# Tuning a nanobody against a DUF5085 family protein

The target, a DUF5085 family protein from Bacillales or possibly one domain of it: MVIEYETIMHKNVVWHTYEIHYSQFEMALEDFNEKLVKANLTIAGPLFYALYNIPFDERMLIDIFIPVEQSYVPKESDLFFQSYFYMDQMLMTRVRSNFETETEHAYDELFQFAVNHGYKINSPIFHILRGDDEGQWVEIKVKVFVDDSEELGL

The starting nanobody: QVQLQESGGGLVQAGGSLRLSCAASGRTFFIIAMGWYRQAPGKERELVATIKYFGDTNYADSVRGRFTIARDNAKNTVYLQMNSLNPEDTAVYYCNARVLLLDTGELGTYWGQGTQVTVSS

Folding the sequences together gives this model.
């Protein structure tokens, strides 16, 4: 089920860019965690990542993000810092099982919803890792807009 | 803290099947990867199967084609379907998970207590 009018909003977000084969995703998370530990950062919100490409060759271009309590990063941290992260007007759906197959179905669901409502997608695909004591899921979000004033026939 | 609890072990005749389950519980976490390891008496613990975030699986050569790993993220549970069991599969089977703690951001490795599988000839 697609939900409209979703937002991503955080203060003090750190991030790092990875270009990886999808089978290396866990290693990218390990590297990111190592950078956070080295920088002595305290997290303040969920880990999320942005996928910038459709991985036809099984390679992903991603940014991994996490909000932190600190309003800075150490100079030598190998992390990028953004004091404010805000994205609104997002479509969202959830993947709760079979991440390997249901994630692609979720992308199709969001894209088809956008087409059916006359929306244009204007962001990478965001994935927010969620969990509680009963299970885990991923929130998948994309920013959209209605392009009725500058319609270029696209 | 995250706790892993295995179940489904027991005694089975050669050629038989068992299904192991491992349920994770605890406060707030996200499982990045899960796997099964086994340890026979007098041997080192060895990998049996793993399943990664995007569903990539890896199997020890000795179990490939006979064992299947699967997970249910909605229940924080991983399964190992073991078919065509032989006496060399006798071991304590341990569940393992690589886990992101959502309240601290720490990545950690957690192990279950193990469940005995005994295959009689």
């Amino acid at each position: 089920m697609v939900i409209e009018y979703e937002t991503i909003m955080h203060k003090n977000v750190v991030w790092h860019t990875y270009e990886i084969h999808y089978s290396q995703f866990e290693m990218a998370l390990e590297d990111f965690n190592e950078k956070l530990v080295k920088a002595n950062l305290t997290i303040a919100g969920p880990l999320f990542y942005a996928l910038y490409n459709i991985p036809f060759d099984e390679r992903m271009l991603i940014d991994i993000f996490i909000p932190v309590e600190q309003s800075y990063v150490p100079k030598e941290s190998d992390l990028f810092f953004q004091s404010y992260f805000y994205m609104d007007q997002m479509l969202m759906t959830r993947v709760r099982s079979n991440f390997e197959t249901e994630t692609e179905h979720a992308y199709d669901e969001l894209f088809q919803f956008a087409v059916n409502h006359g929306y244009k997608i204007n962001s990478p695909i965001f994935h927010i890792l969620r969990g509680d004591d009963e299970g885990q899921w991923v929130e998948i979000k994309v920013k959209v807009f209605v392009d009725d004033s500058e319609e270029l026939g696209l | 803290q995250v706790q892993l609890q295995e179940s489904g072990g027991g005694l089975v005749q050669a050629g038989g099947s068992l299904r192991l389950s491992c349920a994770a519980s605890g406060r707030t976490f996200f499982i990045i990867a899960m796997g099964w390891y086994r340890q026979a008496p007098g041997k080192e613990r060895e990998l049996v199967a793993t399943i990664k975030y995007f569903g990539d699986t890896n199997y020890a050569d000795s179990v490939r084609g006979r064992f299947t790993i699967a997970r249910d993220n909605a229940k924080n549970t991983v399964y190992l379907q073991m078919n065509s069991l032989n006496p060399e599969d006798t071991a304590v089977y341990y569940c393992n998970a690589r886990v992101l703690l959502l309240d601290t951001g720490e990545l950690g490795t957690y192990w279950g207590q193990g469940t005995q599988v005994t295959v009689s000839s």

The site combined a helical stretch of the target, from Phe25 to Leu36, with nearby strands and loops that included Tyr22, Phe99 and Leu129 through Val138. All three nanobody CDR loops and part of the framework met this surface. Numbering runs sequentially along each chain, without an antibody scheme.

Every structure and binding effect here is a computed estimate that only experiments could confirm. A script chose the mutations, applying each set to the best design so far, the working design.

## CDR1 and the tip of CDR3

Step 1 put leucine in place of both Ile32 in CDR1 and Gly105 in CDR3. Ile32 had rested against the target's Glu26 and Leu29, while Gly105 only grazed its Asn33 and Ile43. The pair made predicted binding stronger and entered the working design. Leu32 kept the same partners, but Leu105 reached the target's Phe32, Asn33, Ile43, Leu47 and Ile66. The nanobody's Arg98 also gained a salt bridge to target Glu26. Covering a mostly hydrophobic patch was the likeliest benefit, though the mutations were not tested separately.

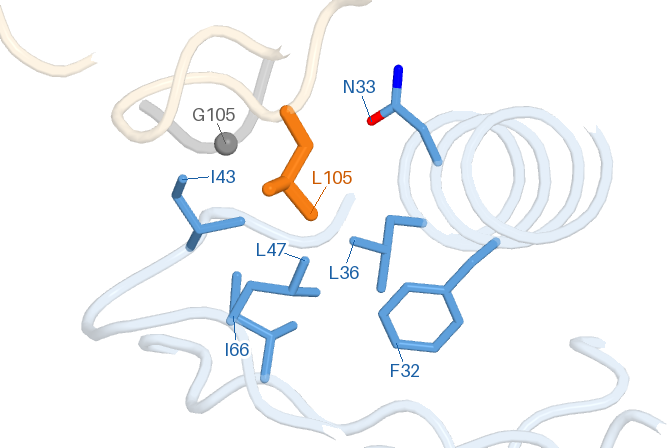
Leucine in place of Gly105 near target Phe32, Ile43, Leu47 and Ile66, with the old residue gray, the new one orange and the target blue. Here and below, any dashes link polar atoms that lie close in one sampled model; the text counts only contacts that most of the models share.

Step 2 tried proline in place of Phe30 and threonine in place of Leu32. The CDR1 phenylalanine had lain against the target's Phe99, Leu129, Gln136 and Val138, and the leucine against its Glu26 and Leu29. With these applied, modelled binding weakened sharply, and the nanobody could not be placed reliably. Both replacements offered less hydrophobic surface, and proline may also have strained the loop.

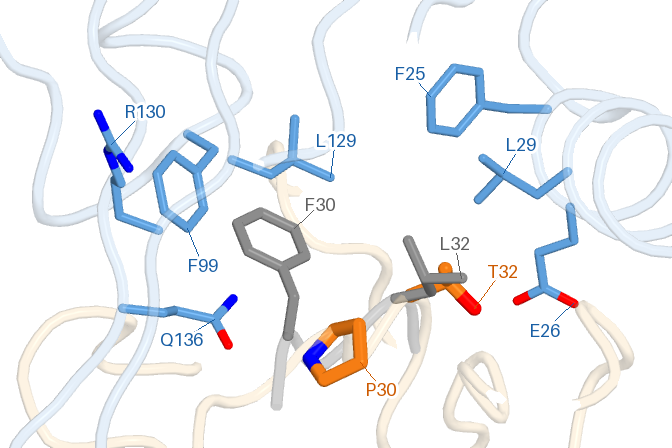
Proline at 30 and threonine at 32, laid onto the earlier pose near target Glu26, Leu29, Phe99 and Leu129.

Step 3 revisited those contacts with tyrosine in place of Phe30 and asparagine in place of Leu32, adding valine in place of CDR3's Asp103, which had brushed target Ile43. The variant performed far worse than the working design in the prediction, with no dependable binding position. Burying a new hydroxyl and amide without hydrogen-bond partners could have been costly.

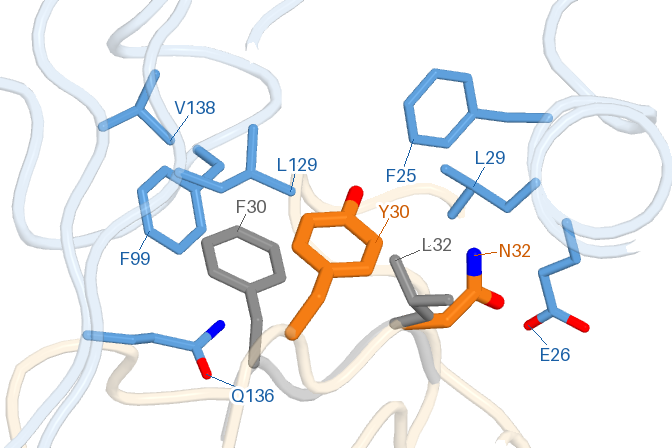
Tyrosine at 30 and asparagine at 32, overlaid on the earlier pose beside target Leu29, Phe99 and Val138.

## CDR2 and the flanks of CDR3

Step 4 placed tyrosine at CDR2's Asp56, which had hydrogen-bonded to target Tyr22, and tryptophan at CDR3's Thr104, which had skimmed target Asn33 and Ile43. The model indicated severely impaired binding and settled on no clear arrangement. The lost hydrogen bond or crowding by either ring might have been responsible.

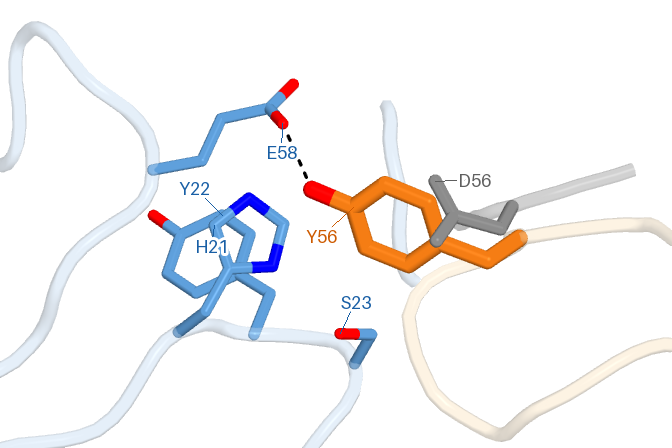
Tyrosine in place of Asp56, near target His21, Tyr22 and Ser23.

Step 5 brought tryptophan in place of Phe54, isoleucine in place of Glu106 and phenylalanine in place of Leu107. On the target, Phe54 had contacted Tyr22, Phe25 and Met60, Glu106 had grazed Asn33, and Leu107 had met Leu29 and Glu30. The trio made predicted binding much weaker, leaving the complex uncertain. The larger rings at 54 and 107 may have exceeded the available room.

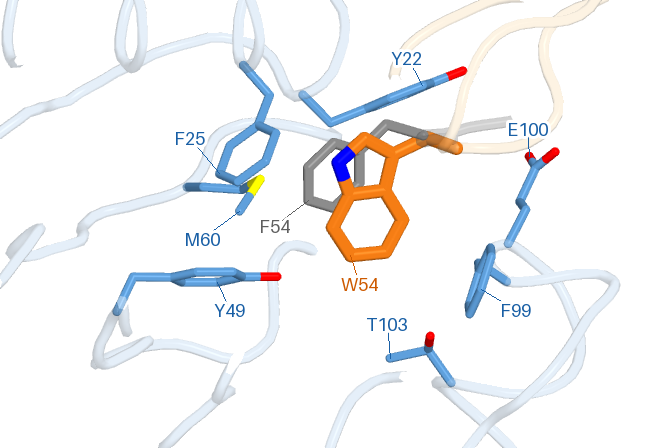
Tryptophan in place of Phe54, among target Tyr22, Phe25, Tyr49 and Met60.

## Around the target's Phe99

Step 6 combined tyrosine in place of Phe30, beside target Phe99 and Val138, with threonine in place of Leu32, beside target Leu29. Once both were applied, computed binding fell steeply and no trustworthy placement emerged. Added polarity was again a plausible cause, but neither position was ever changed alone.

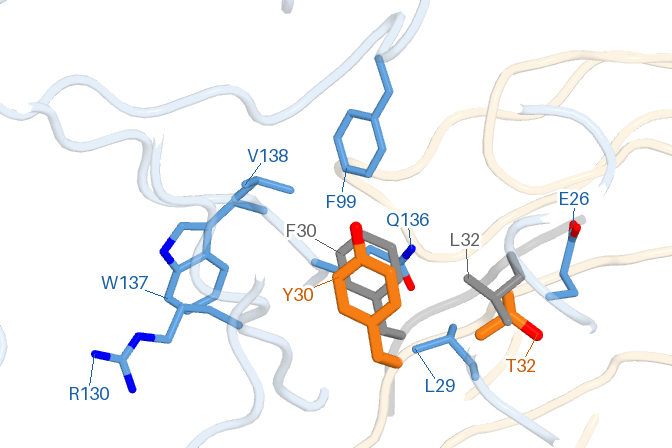
Tyrosine at 30 and threonine at 32, near target Glu26, Leu29, Phe99 and Val138.

Step 7 introduced valine in place of Phe30, aspartate in place of Tyr53 and arginine in place of Phe54. Tyr53 in CDR2 had hydrogen-bonded to target Tyr49 and, like Phe30, touched target Phe99 and Val138. Phe54 had sat by target Tyr22, Phe25 and Met60. This variant was predicted to fare far worse than the working design, and its position was unresolved. Trading aromatic rings for a small side chain and two charges probably suited this oily surface poorly.

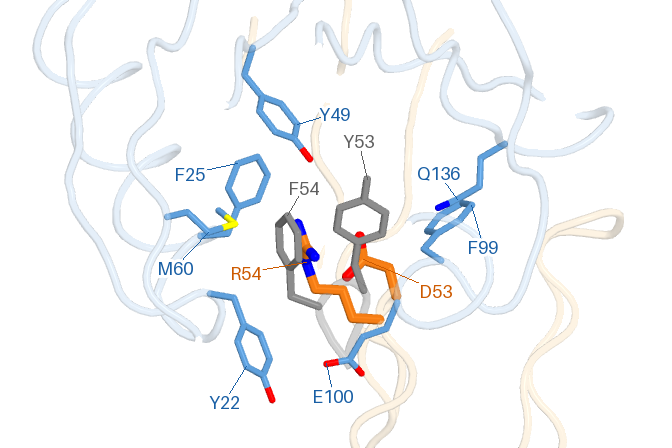
Aspartate at 53 and arginine at 54, near target Tyr22, Phe25, Tyr49 and Phe99.

Step 8 used aspartate in place of Phe30, next to target Phe99 and Leu129, and lysine in place of CDR3's Arg98, which had formed salt bridges with target Glu26 and Glu30. The model pointed to greatly impaired binding, without a credible complex. Aspartate would be costly to bury there, and lysine may have bridged the glutamates less well than arginine's broad guanidinium group.

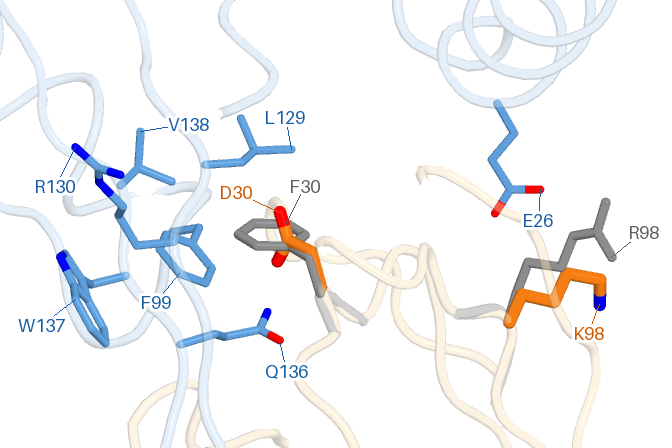
Aspartate at 30 and lysine at 98, laid onto the earlier pose near target Glu26, Phe99 and Leu129.

## The CDR3 leucines and their surroundings

Step 9 put valine in place of Leu102 and Leu105. The former had lain along target Arg130 and Gly131, and the latter on the patch around target Ile43, Leu47 and Ile66. The shortening made predicted binding much weaker, with no reliable fit. Valine is also hydrophobic, so its shorter reach or its branching close to the backbone may have mattered.

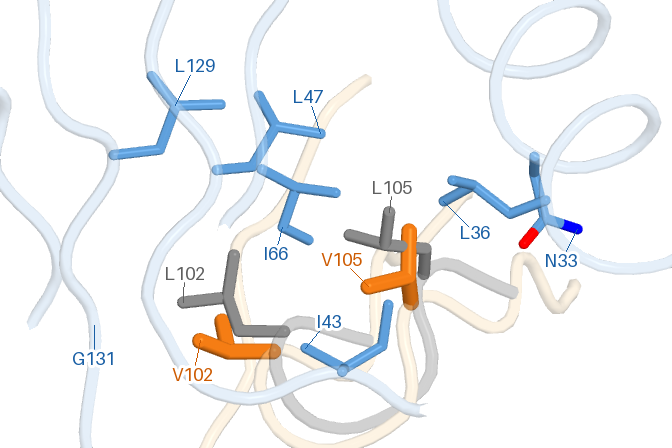
Valines at 102 and 105, near target Ile43, Leu47, Ile66 and Gly131.

Step 10 tried phenylalanine in place of Tyr53, the hydrogen-bond partner of target Tyr49, and glycine in place of Leu105 on that same patch. With both applied, modelled binding weakened. Phe53 contacted target Phe25, Phe99 and Leu129 but had no hydroxyl for Tyr49. Gly105 made a backbone hydrogen bond to target Asn33 while leaving the patch bare, and Arg98 lost its salt bridge to target Glu26. Any of these losses could have contributed.

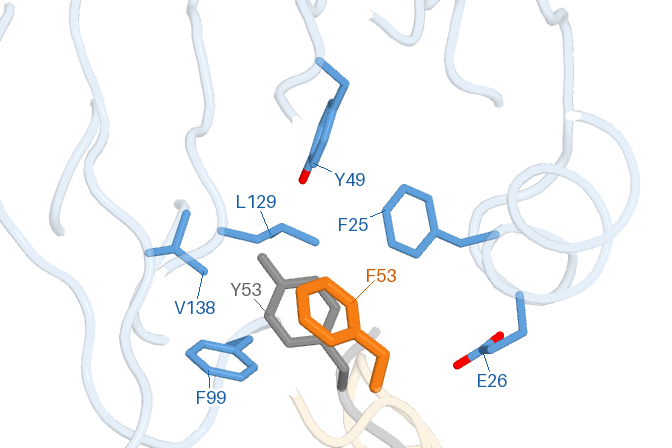
Phenylalanine in place of Tyr53, beside target Phe25, Tyr49, Phe99 and Leu129.

Step 11 brought serine in place of CDR1's Gly26, which had grazed target Asp133, and valine in place of Leu107, which had touched target Leu29 and Glu30. The variant outperformed the working design in the prediction and replaced it. Ser26 remained peripheral, while Val107 met target Glu26 and Glu30. The nanobody's Phe29 gained a backbone hydrogen bond with target Gly131 and contact with Asp132, and its Ile31 now leaned on target Gln136. CDR1 may have seated better, though either mutation could have caused that.

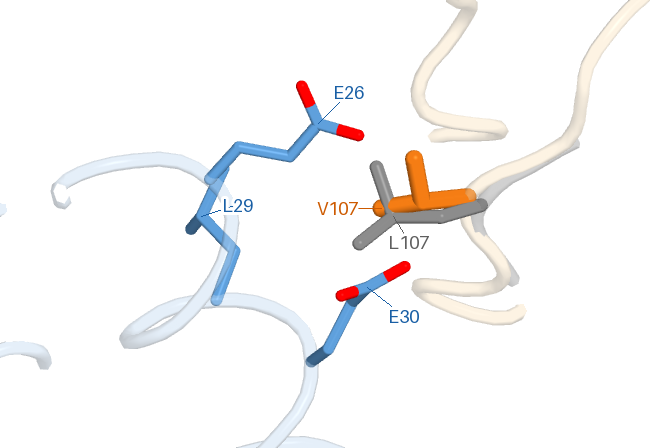
Valine in place of Leu107, next to target Glu26, Leu29 and Glu30.

## Across the three loops

Step 12 placed arginine at Tyr53 and isoleucine at Phe54. Tyr53 had contacted target Phe25, Phe99 and Val138 and hydrogen-bonded to Tyr49, while Phe54 had touched target Tyr22, Phe25, Tyr49 and Met60. The model indicated badly impaired binding and gave no convincing placement. A charge among those hydrophobic residues was a likely problem, although isoleucine's shape could also have contributed.

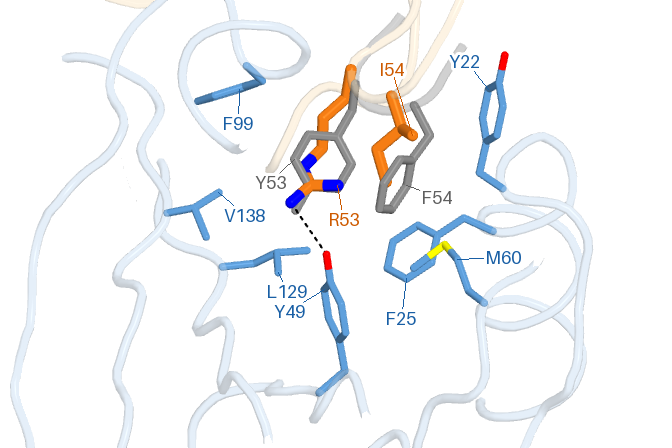
Arginine at 53 and isoleucine at 54, near target Phe25, Tyr49, Met60 and Phe99.

Step 13 put arginine in place of both Ser26, at the fringe by target Asp133, and Leu102, against target Arg130 and Gly131. These mutations made predicted binding far weaker and left the docking in doubt. Repulsion between Arg102 and the target's Arg130 was one possible reason.

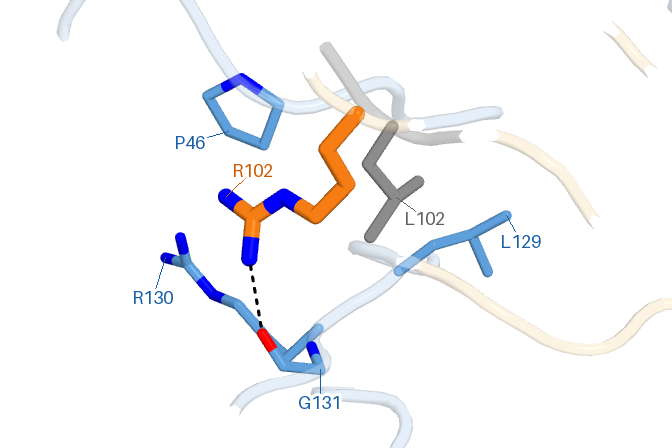
Arginine in place of Leu102, near target Leu129, Arg130 and Gly131.

Step 14 paired glycine in place of Leu105, on the patch around target Leu47, with leucine in place of Glu106, which had brushed target Asn33. With these applied, computed binding dropped sharply, although the nanobody still had a defined position. Gly105 only skimmed target Asn33 and Ile43, and Leu106 only skimmed its Asn33 and Val37. Tyr53 also lost its hydrogen bond to target Tyr49. A leucine one position along apparently could not cover the vacated patch.

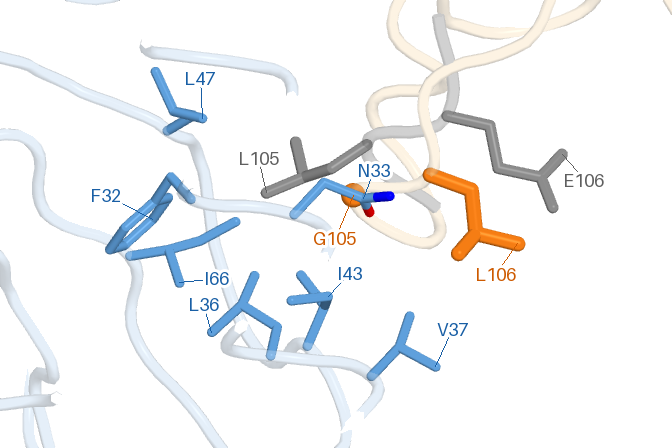
Glycine at 105 and leucine at 106, near target Asn33, Val37, Ile43 and Leu47.

Step 15 tried serine in place of Thr28, leucine in place of Phe54 and isoleucine in place of Thr57. Thr28 had grazed target Gly131 and Asp132, and Thr57 target Glu100. Phe54 had contacted target Tyr22, Phe25, Tyr49 and Met60. The variant was predicted to perform better than the working design, and all three mutations were kept. Leu54 retained those partners except Tyr49, while Ser28 and Ile57 stayed marginal. The contacts did not explain the gain, but they suggested that position 54 did not need a ring.

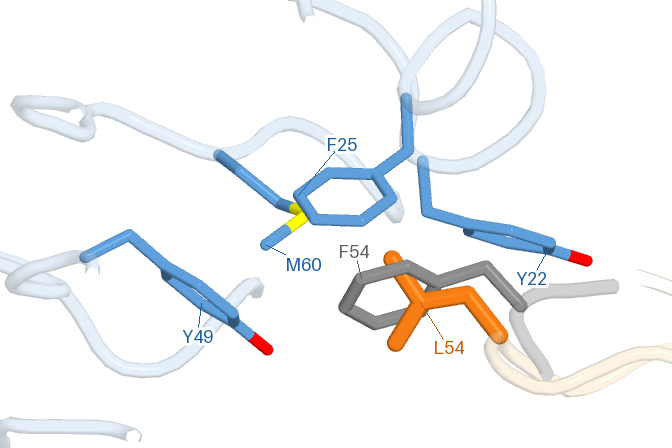
Leucine in place of Phe54, among target Tyr22, Phe25, Tyr49 and Met60.

## The whole interface

The best design overall came from step 15: QVQLQESGGGLVQAGGSLRLSCAASSRSFFILAMGWYRQAPGKERELVATIKYLGDINYADSVRGRFTIARDNAKNTVYLQMNSLNPEDTAVYYCNARVLLLDTLEVGTYWGQGTQVTVSS

It differed from the start by Ser26, Ser28, Leu32, Leu54, Ile57, Leu105 and Val107. Its predicted binding was far better, and its interface was modelled with confidence.

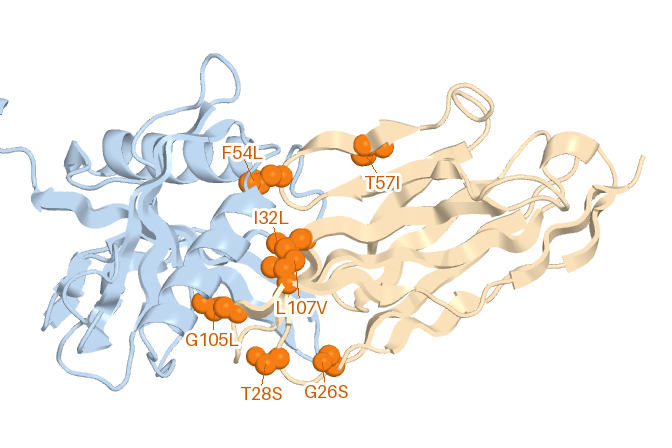
The final complex, with the target pale blue, the nanobody pale orange and side chains that differ from the start as orange spheres.

The predictions favored hydrophobic side chains of suitable size: leucine at nanobody position 105 for the target's Phe32, Ile43, Leu47 and Ile66, at 32 for its helix, at 54 for its Tyr22, Phe25 and Met60, and at 102 for its Arg130 and Gly131, with compact valine at 107. They also favored keeping Phe30 and Tyr53 against target Phe99 and Val138.

Polar contacts completed the modelled interface. Tyr53's hydroxyl met target Tyr49, and Arg98 bridged target Glu26 and Glu30. Framework Arg71 paired with target Glu100, while Asn73, Asn76 and the CDR1 backbone hydrogen-bonded to target Gln136.

Because mutations always came in groups, the cautions are inferences. The predictions favored avoiding charges at nanobody positions 30, 53, 54 and 102, polar residues at 32, bigger rings at 54 and 107, and anything shorter than leucine at 105.